Scientist: The target is a Ruminobacter histidine-containing phosphotransfer (HPt) domain protein: MITDIVNIKYVNEFVSIAGKGPICEGIDMFLNSVEDYLGNCMSYFNKNGFEEAGKELHKIKGAASSIGLTRVSSKAKEIELELLKERDSYALNSRIIELREDILADTKELRNFVMTLSGM

The starting nanobody, numbered sequentially, is: EVQLVESGGGLVEAGGSLRLSCVASGLTSSNIVLAWFRQVPGQEREFVSHIRWKDGSTYYADSVKGRFTISRDNAKNAMYLQMNELKPDDTAVYYCAAFEYRFDGAVLSLKLLFWGQGTQVTVSS

In silico complex, binder last:
């Protein structure tokens, strides 16, 4: 279950090289940015800026991947691809709500996992 | 340009001690981690220990925890690995490495800057 949420191998390797600090800073920076990315995505979509909306999801995908958030990164990619095919505003809003909920839950899981890493 | 020079390797009896040194030059960022890795021929490089340059925090592989101590001397731009209670299984080439972590927006990355040339440690039974 956690292996679907967090890239365990990646996080272990990163922490063994650089410690817990940079990952924890990355979680904080991601959380501080995510509302802007999601808000921008919906704003662009509602103005028929579908490429621009996709770019906001691409930012979420990249940032999430960089700290090992596998599920979040995959869902952001899925929604990015869906924007190329489906332009239903209700469907996108529902997916954005779901993604936001996963971001909050999965960053908690990642932080808890990182805090359990001691000694190598 | 970052460069690292290791020294202090040698032959030692099991139970003995050695101190490795790594002298760094060209470090221009506070987001640097200096690390020790080791490698036995035919195997992948294995993490041993690191020290985060920003705050001096340290980290150890389970296999060496309690026996090895990493430290730094900021005045000399050097880090050290004090290796006590050495075992034949500690025989390897020890490498000093420098990594830089960066944020580009919310994207975190870790970049290898330099691998040292290595210094041989041989622990006889």
């Amino acid at each position: 279950m956690i292996t679907d949420i967090v890239n365990i191998k990646y996080v272990n390797e990163f922490v063994s090289i650089a410690g817990k600090g940079p990952i924890c800073e990355g979680i904080d920076m991601f959380l501080n940015s995510v509302e802007d990315y999601l808000g921008n995505c919906m704003s662009y979509f509602n103005k028929n800026g579908f490429e621009e909306a996709g770019k906001e999801l691409h930012k979420i995908k990249g940032a999430a991947s960089s700290i090992g958030l596998t599920r979040v990164s995959s869902k952001a990619k899925e929604i990015e691809l869906e924007l190329l095919k489906e332009r239903d505003s209700y469907a996108l809003n529902s997916r954005i709500i779901e993604l936001r909920e996963d971001i909050l839950a999965d960053t908690k899981e990642l932080r808890n996992f990182v805090m359990t890493l001691s000694g190598m | 340009e970052v460069q690292l020079v290791e020294s202090g390797g040698g032959l030692v009896e099991a139970g003995g001690s050695l101190r490795l040194s790594c002298v760094a030059s060209g470090l221009t960022s506070s987001n640097i981690v200096l690390a020790w890795f080791r490698q036995v021929p035919g195997q992948e490089r294995e993490f041993v220990s690191h020290i985060r340059w920003k705050d001096g925090s340290t980290y150890y592989a389970d296999s060496v925890k309690g026996r090895f101590t990493i430290s730094r001397d900021n005045a000399k731009n050097a880090m050290y690995l004090q290796m006590n209670e050495l075992k034949p299984d500690d025989t390897a080439v020890y490498y000093c490495a420098a990594f830089e972590y960066r944020f580009d927006g919310a994207v975190l990355s870790l970049k290898l800057l330099f691998w040292g040339q290595g210094t041989q440690v041989t622990v006889s039974s």

Colleague: Every structure here, and every gain, loss or tie, is a computational estimate rather than a measurement.

Scientist: Do lysine in place of the nanobody's Arg52 and proline in place of its Leu110 hurt or help binding?

Colleague: They hurt badly, by prediction, leaving no reliable pose. Arg52 in CDR2 had a salt bridge to target Glu25, and Leu110 in CDR3 touched target Phe14, Ile17 and Ala18. Proline may distort that loop.

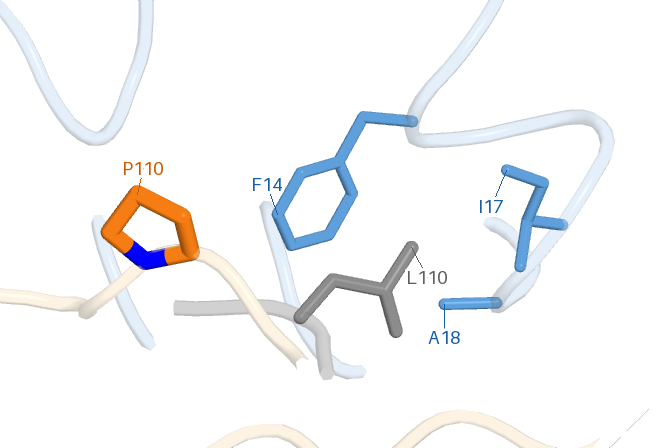
Proline in place of Leu110 near target Phe14, Ile17 and Ala18, with the old side chain gray, the new orange and the target blue. Here and below, any dashes link polar atoms that lie close in one sampled model; the discussion ignores those that don't recur across predictions.

Scientist: Are methionine in place of Val33 and arginine in place of Phe103 likely to make it stickier?

Colleague: No, likely far less sticky, with no dependable pose. Val33 in CDR1 met target Ala18, while Phe103 in CDR3 covered target Glu25, Gly26 and Met29, a surface that may prefer a flat ring to a charge.

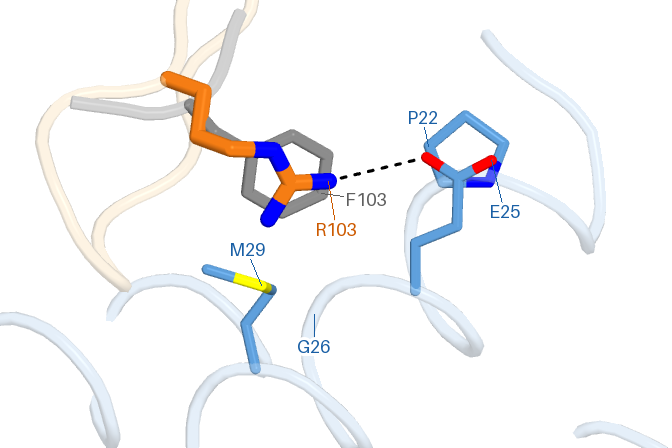
Arginine in place of Phe103, near target Glu25, Gly26 and Met29.

Scientist: What do tryptophan in place of Leu108 and alanine in place of Leu110 do to engagement?

Colleague: Probably weaken it greatly; the pose is again uncertain. Leu108 nestled among target Phe14, Pro22, Ile23 and Ile67. Tryptophan may crowd that hydrophobic site, while alanine may underfill the neighboring one.

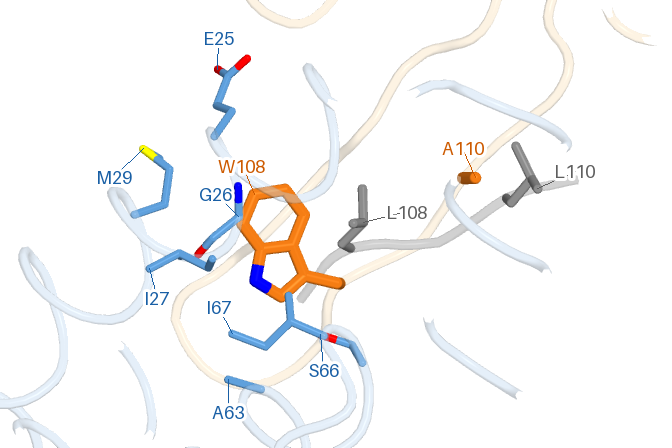
Tryptophan and alanine in place of Leu108 and Leu110, with target Ala63, Ser66 and Ile67.

Scientist: With glycine in place of Ala106 and isoleucine in place of Leu113, is the binder better, worse or equivalent?

Colleague: About equivalent in the predictions, so neither is kept. In CDR3, both alanine and glycine only graze the target around Ala63, and position 113 makes no lasting contact either way.

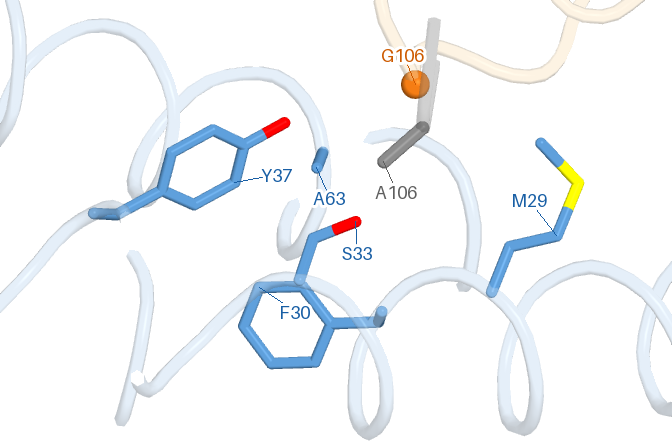
Glycine in place of Ala106, near target Phe30, Tyr37 and Ala63.

Scientist: Is binding diminished with phenylalanine in place of both Tyr59 and Leu110?

Colleague: Yes, predicted binding falls. Position 59 in CDR2 trades target Met120 for Val15 and Ser118. Phe110 keeps leucine's partners, so the contacts don't readily explain the decline.

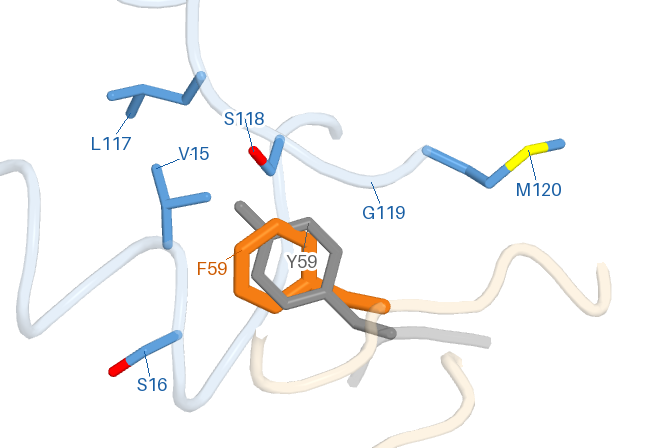
Phenylalanine in place of Tyr59, near target Val15, Ser118 and Met120.

Scientist: Are isoleucine in place of Phe99 and leucine in place of Val107 harmful or helpful?

Colleague: Helpful, the predictions suggest, and both carry forward. In CDR3, Ile99 still touches target Ile17, while position 107 moves from target Ala63 to Gly62. The binder's His50 gains hydrogen bonds to the backbone of target Val15 and Gly19, perhaps reflecting a better seating.

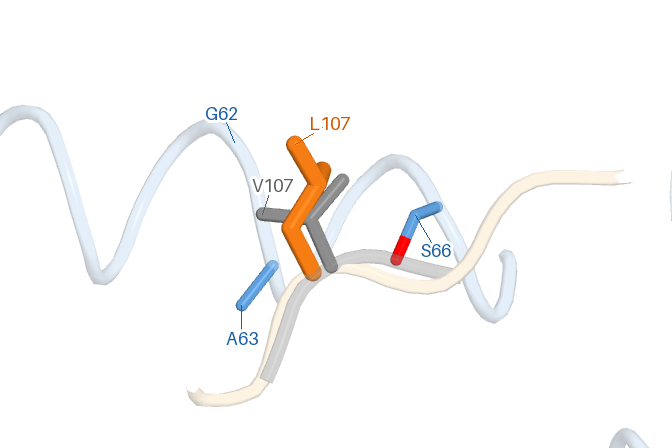
Leucine in place of Val107, near target Gly62 and Ala63.

Scientist: On that new design, do methionine in place of Leu107 and threonine in place of Leu108 hurt or help?

Colleague: They are predicted to hurt severely, and no trustworthy pose emerges. Leu107 lay against target Gly62, and Leu108 against target Phe14 and Ile67. Threonine may be too short and polar for the latter pair.

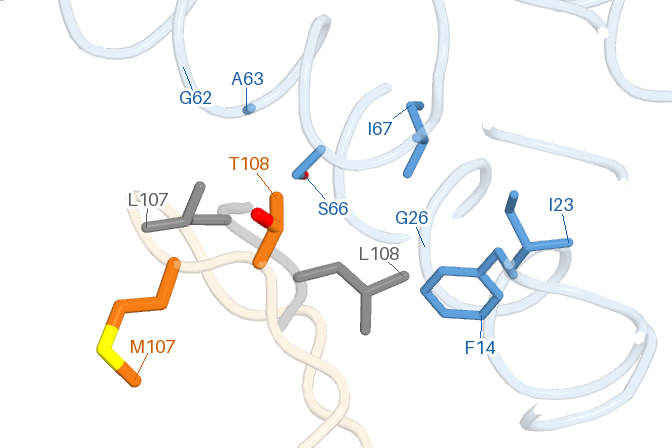
Methionine and threonine in place of Leu107 and Leu108, overlaid near target Phe14, Gly62 and Ile67.

Scientist: Would leucine in place of Phe103 and glutamate in place of Leu108 make it stickier?

Colleague: No, likely much less sticky, and the pose changes. Leu103 loses target Gly26. Glu108 leaves the hydrophobic site for target Lys59 and a hydrogen bond to target Tyr37, plausibly because burying a charge is costly.

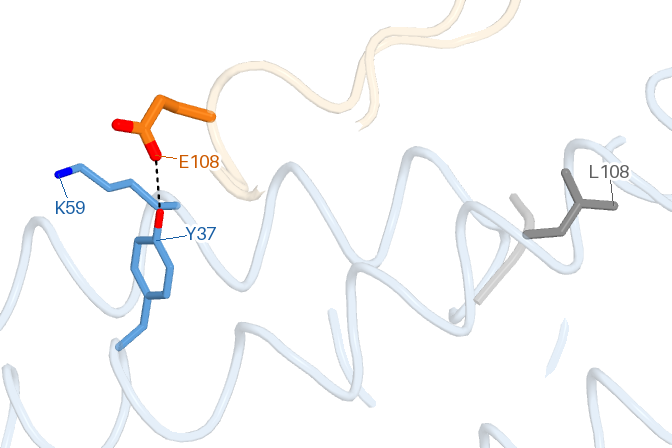
Glutamate in place of Leu108, overlaid near target Tyr37 and Lys59.

Scientist: How does engagement respond to leucine in place of Ile99 and glutamate in place of Gly105?

Colleague: It probably weakens. Leu99 retains target Ile17, and Glu105 in CDR3 hydrogen-bonds to target Tyr37, which glycine only brushed. But the binder's His50 loses its bond to target Val15, and the loop may miss glycine's flexibility.

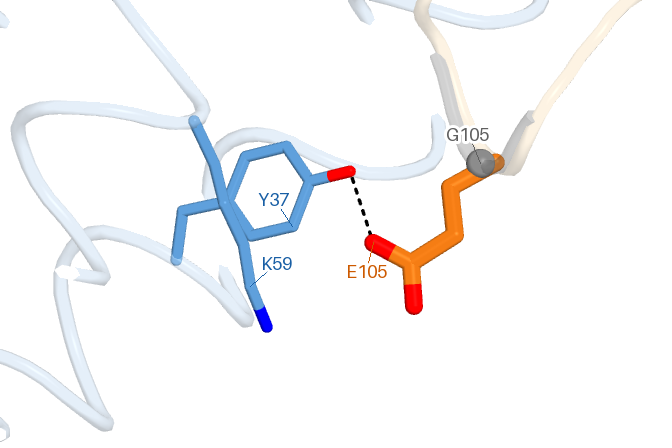
Glutamate in place of Gly105, near target Tyr37 and Lys59.

Scientist: How do lysine in place of Arg52 and tryptophan in place of Leu110 compare with the best design so far?

Colleague: Far worse, as modelled. Lys52 keeps the salt bridge to target Glu25, but the binder's Lys54 loses its own. Trp110 hydrogen-bonds to target Tyr10 yet gives up Ala18, and the binder's His50 loses bonds to the target backbone. The large ring may disturb the fit.

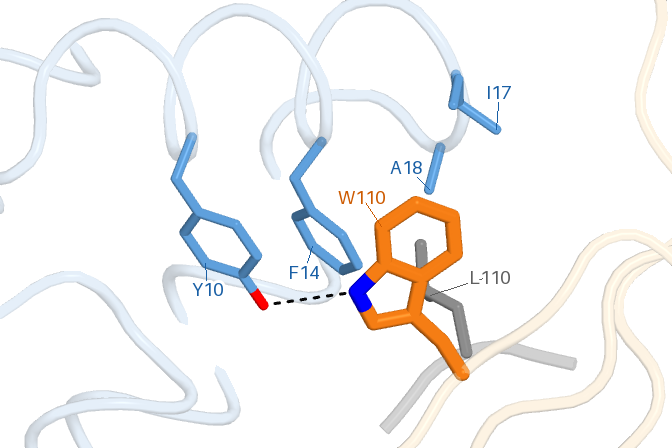
Tryptophan in place of Leu110, near target Tyr10, Phe14, Ile17 and Ala18.

Scientist: Do leucine in place of Arg52 and phenylalanine in place of Tyr59 diminish binding?

Colleague: No, predicted binding improves, and both stay. Leu52 gives up the salt bridge and only skims target Gly21; Phe59 keeps target Val15 and Ser118 but loses a hydrogen bond. Meanwhile the binder's Val33 reaches target Pro22, and its Tyr101 hydrogen-bonds to target Glu25, which may compensate.

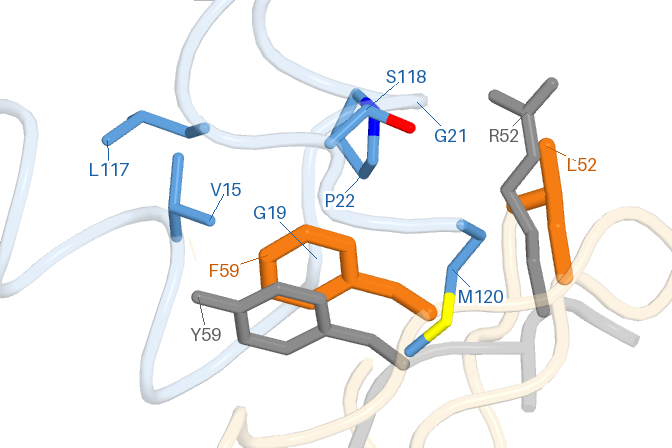
Leucine and phenylalanine in place of Arg52 and Tyr59, near target Val15, Gly21 and Ser118.

Scientist: From there, are tryptophan in place of Val33 and histidine in place of Leu52 harmful or helpful?

Colleague: Very harmful, by prediction. Neither keeps a stable contact, whereas Val33 touched target Ala18 and Pro22. The binder's His50 also loses target Ile17, suggesting too little room for these rings.

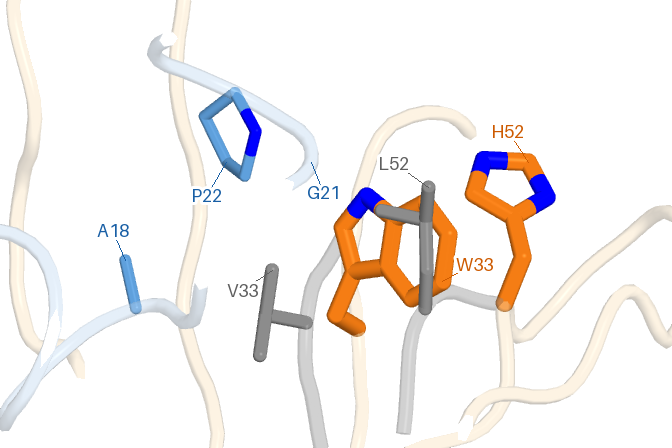
Tryptophan and histidine in place of Val33 and Leu52, near target Ala18, Gly21 and Pro22.

Scientist: Do valine in place of Tyr101 and tryptophan in place of Gly105 hurt or help?

Colleague: They are expected to hurt greatly. Trp105 leans on target Tyr37, and Val101 still touches target Pro22, but valine has no hydroxyl for target Glu25. The binder's Lys54 loses that glutamate too.

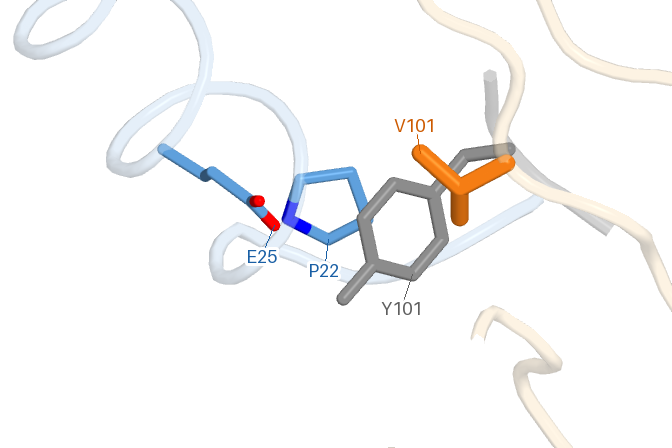
Valine in place of Tyr101, near target Pro22 and Glu25.

Scientist: Is it stickier with serine in place of Leu107 and tryptophan in place of Leu110?

Colleague: No, likely far less sticky. Small, polar serine hardly reaches target Gly62, where leucine sat, and Trp110 again misses target Ala18. Both changes may loosen CDR3's fit.

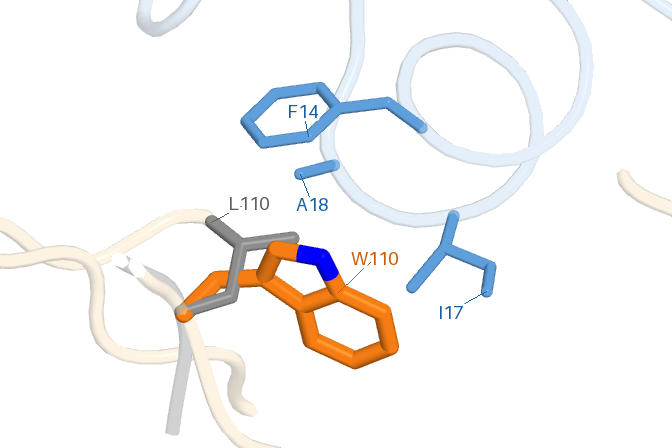
Tryptophan in place of Leu110, near target Phe14, Ile17 and Ala18.

Scientist: What happens to engagement with isoleucine in place of Val33 and tryptophan in place of Phe59?

Colleague: It probably weakens. Ile33 keeps target Ala18 but loses Pro22, and Trp59 shifts from target Val15 and Ser118 to Lys20 and Gly119. Extra bulk seems to displace contacts here.

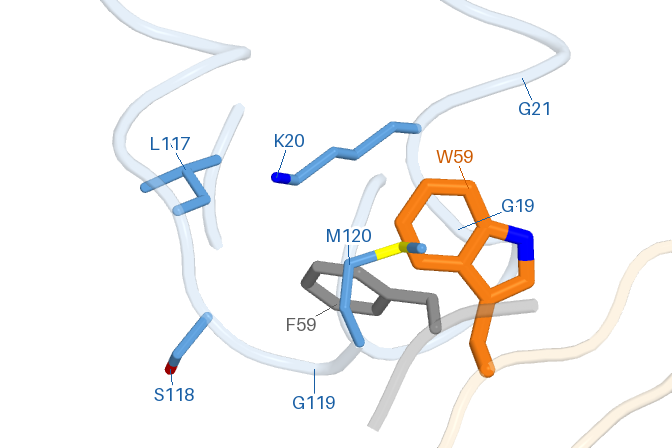
Tryptophan in place of Phe59, near target Lys20, Ser118 and Gly119.

Scientist: Do proline in place of Ile99 and glycine in place of Ala106 give a better, worse or equivalent binder?

Colleague: A much worse one, computationally. Pro99 still meets target Ile17, but glycine loses the hold Ala106 now has on target Phe30 and Tyr37. Glycine was tolerated earlier, when that hold was absent, though proline could also be reshaping the loop.

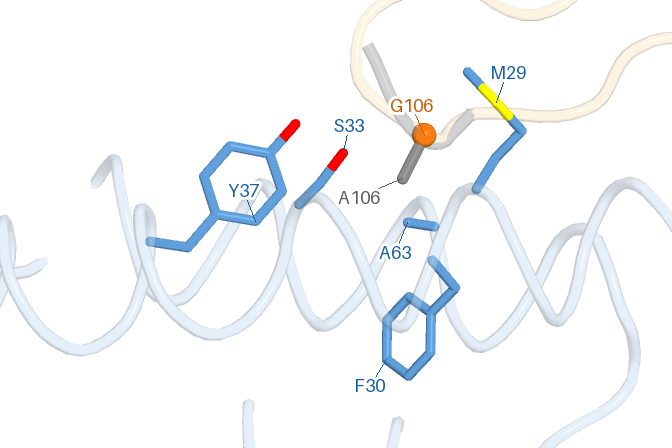
Glycine in place of Ala106, near target Phe30 and Tyr37.

Scientist: Is binding diminished with lysine in place of Leu52 and leucine in place of Phe103?

Colleague: Yes, sharply in the predictions. Lys52 pairs with target Glu25 while the binder's Lys54 lets go, so one salt bridge merely replaces another. Leu103 again loses target Gly26, perhaps for want of a broad, flat face.

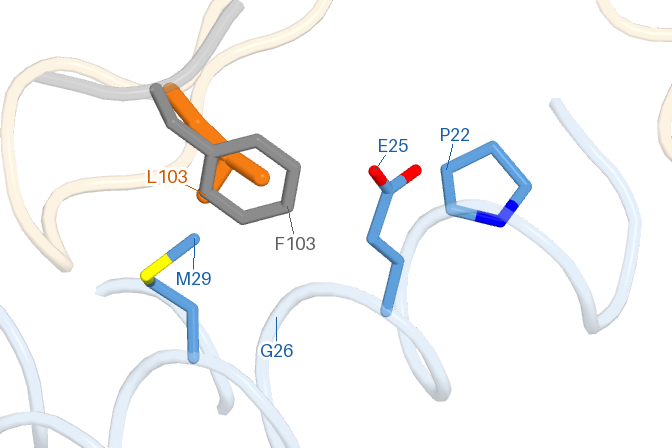
Leucine in place of Phe103, near target Glu25, Gly26 and Met29.

Scientist: Are methionine in place of Leu34 and isoleucine in place of Leu113 harmful or helpful?

Colleague: Helpful, as modelled, and both are kept. Position 34 in CDR1 makes no lasting contact before or after, and Ile113 just grazes target Ile17. The effect may be indirect: the binder's Asp62 gains target Ser118, and its Leu108 regains target Pro22.

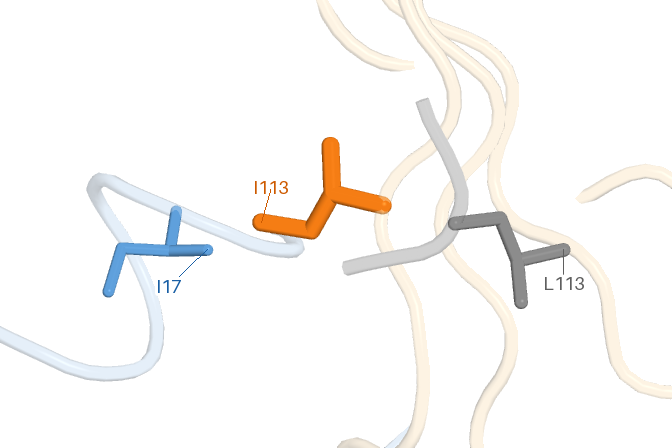
Isoleucine in place of Leu113, near target Ile17.

Scientist: Which design is best overall?

Colleague: That one, predicted to be far better than the start. It carries Met34, Leu52, Phe59, Ile99, Leu107 and Ile113: EVQLVESGGGLVEAGGSLRLSCVASGLTSSNIVMAWFRQVPGQEREFVSHILWKDGSTFYADSVKGRFTISRDNAKNAMYLQMNELKPDDTAVYYCAAIEYRFDGALLSLKLIFWGQGTQVTVSS

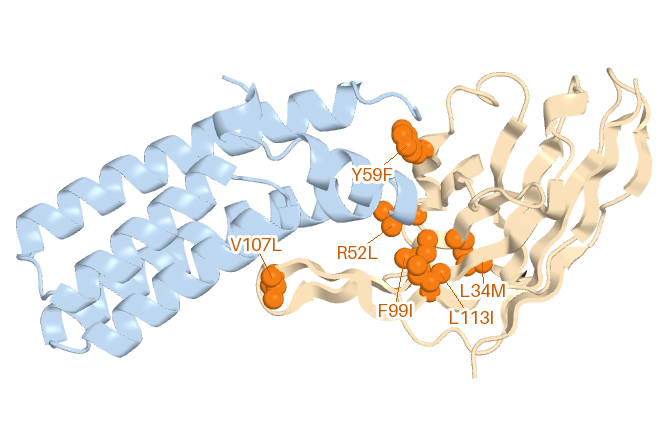
The final complex, with the target pale blue, the binder pale orange and mutated side chains as orange spheres.

Scientist: So what does this target want from a binder?

Colleague: Mutations came in pairs, so individual preferences are inferences. The predictions favor medium hydrophobic side chains in CDR3: Leu108 against target Phe14, Pro22, Ile23 and Ile67, Leu110 against target Phe14, Ile17 and Ala18, Leu107 on target Gly62, and Ile99 by target Ala18. They favor aromatic rings at 103, over target Gly26 and Met29, and at 59, by target Val15 and Ser118. Compact Val33 suits target Ala18 and Pro22, and Ala106 suits target Phe30 and Tyr37.

For polar contacts, they favor the binder's His50 on the target backbone, and its Lys54 and Tyr101 on target Glu25, with no charge needed at 52. They disfavor extra bulk at 33, tryptophan or proline in these CDR3 sites, polar or charged residues at 108, and replacing Gly105, even when that adds a contact.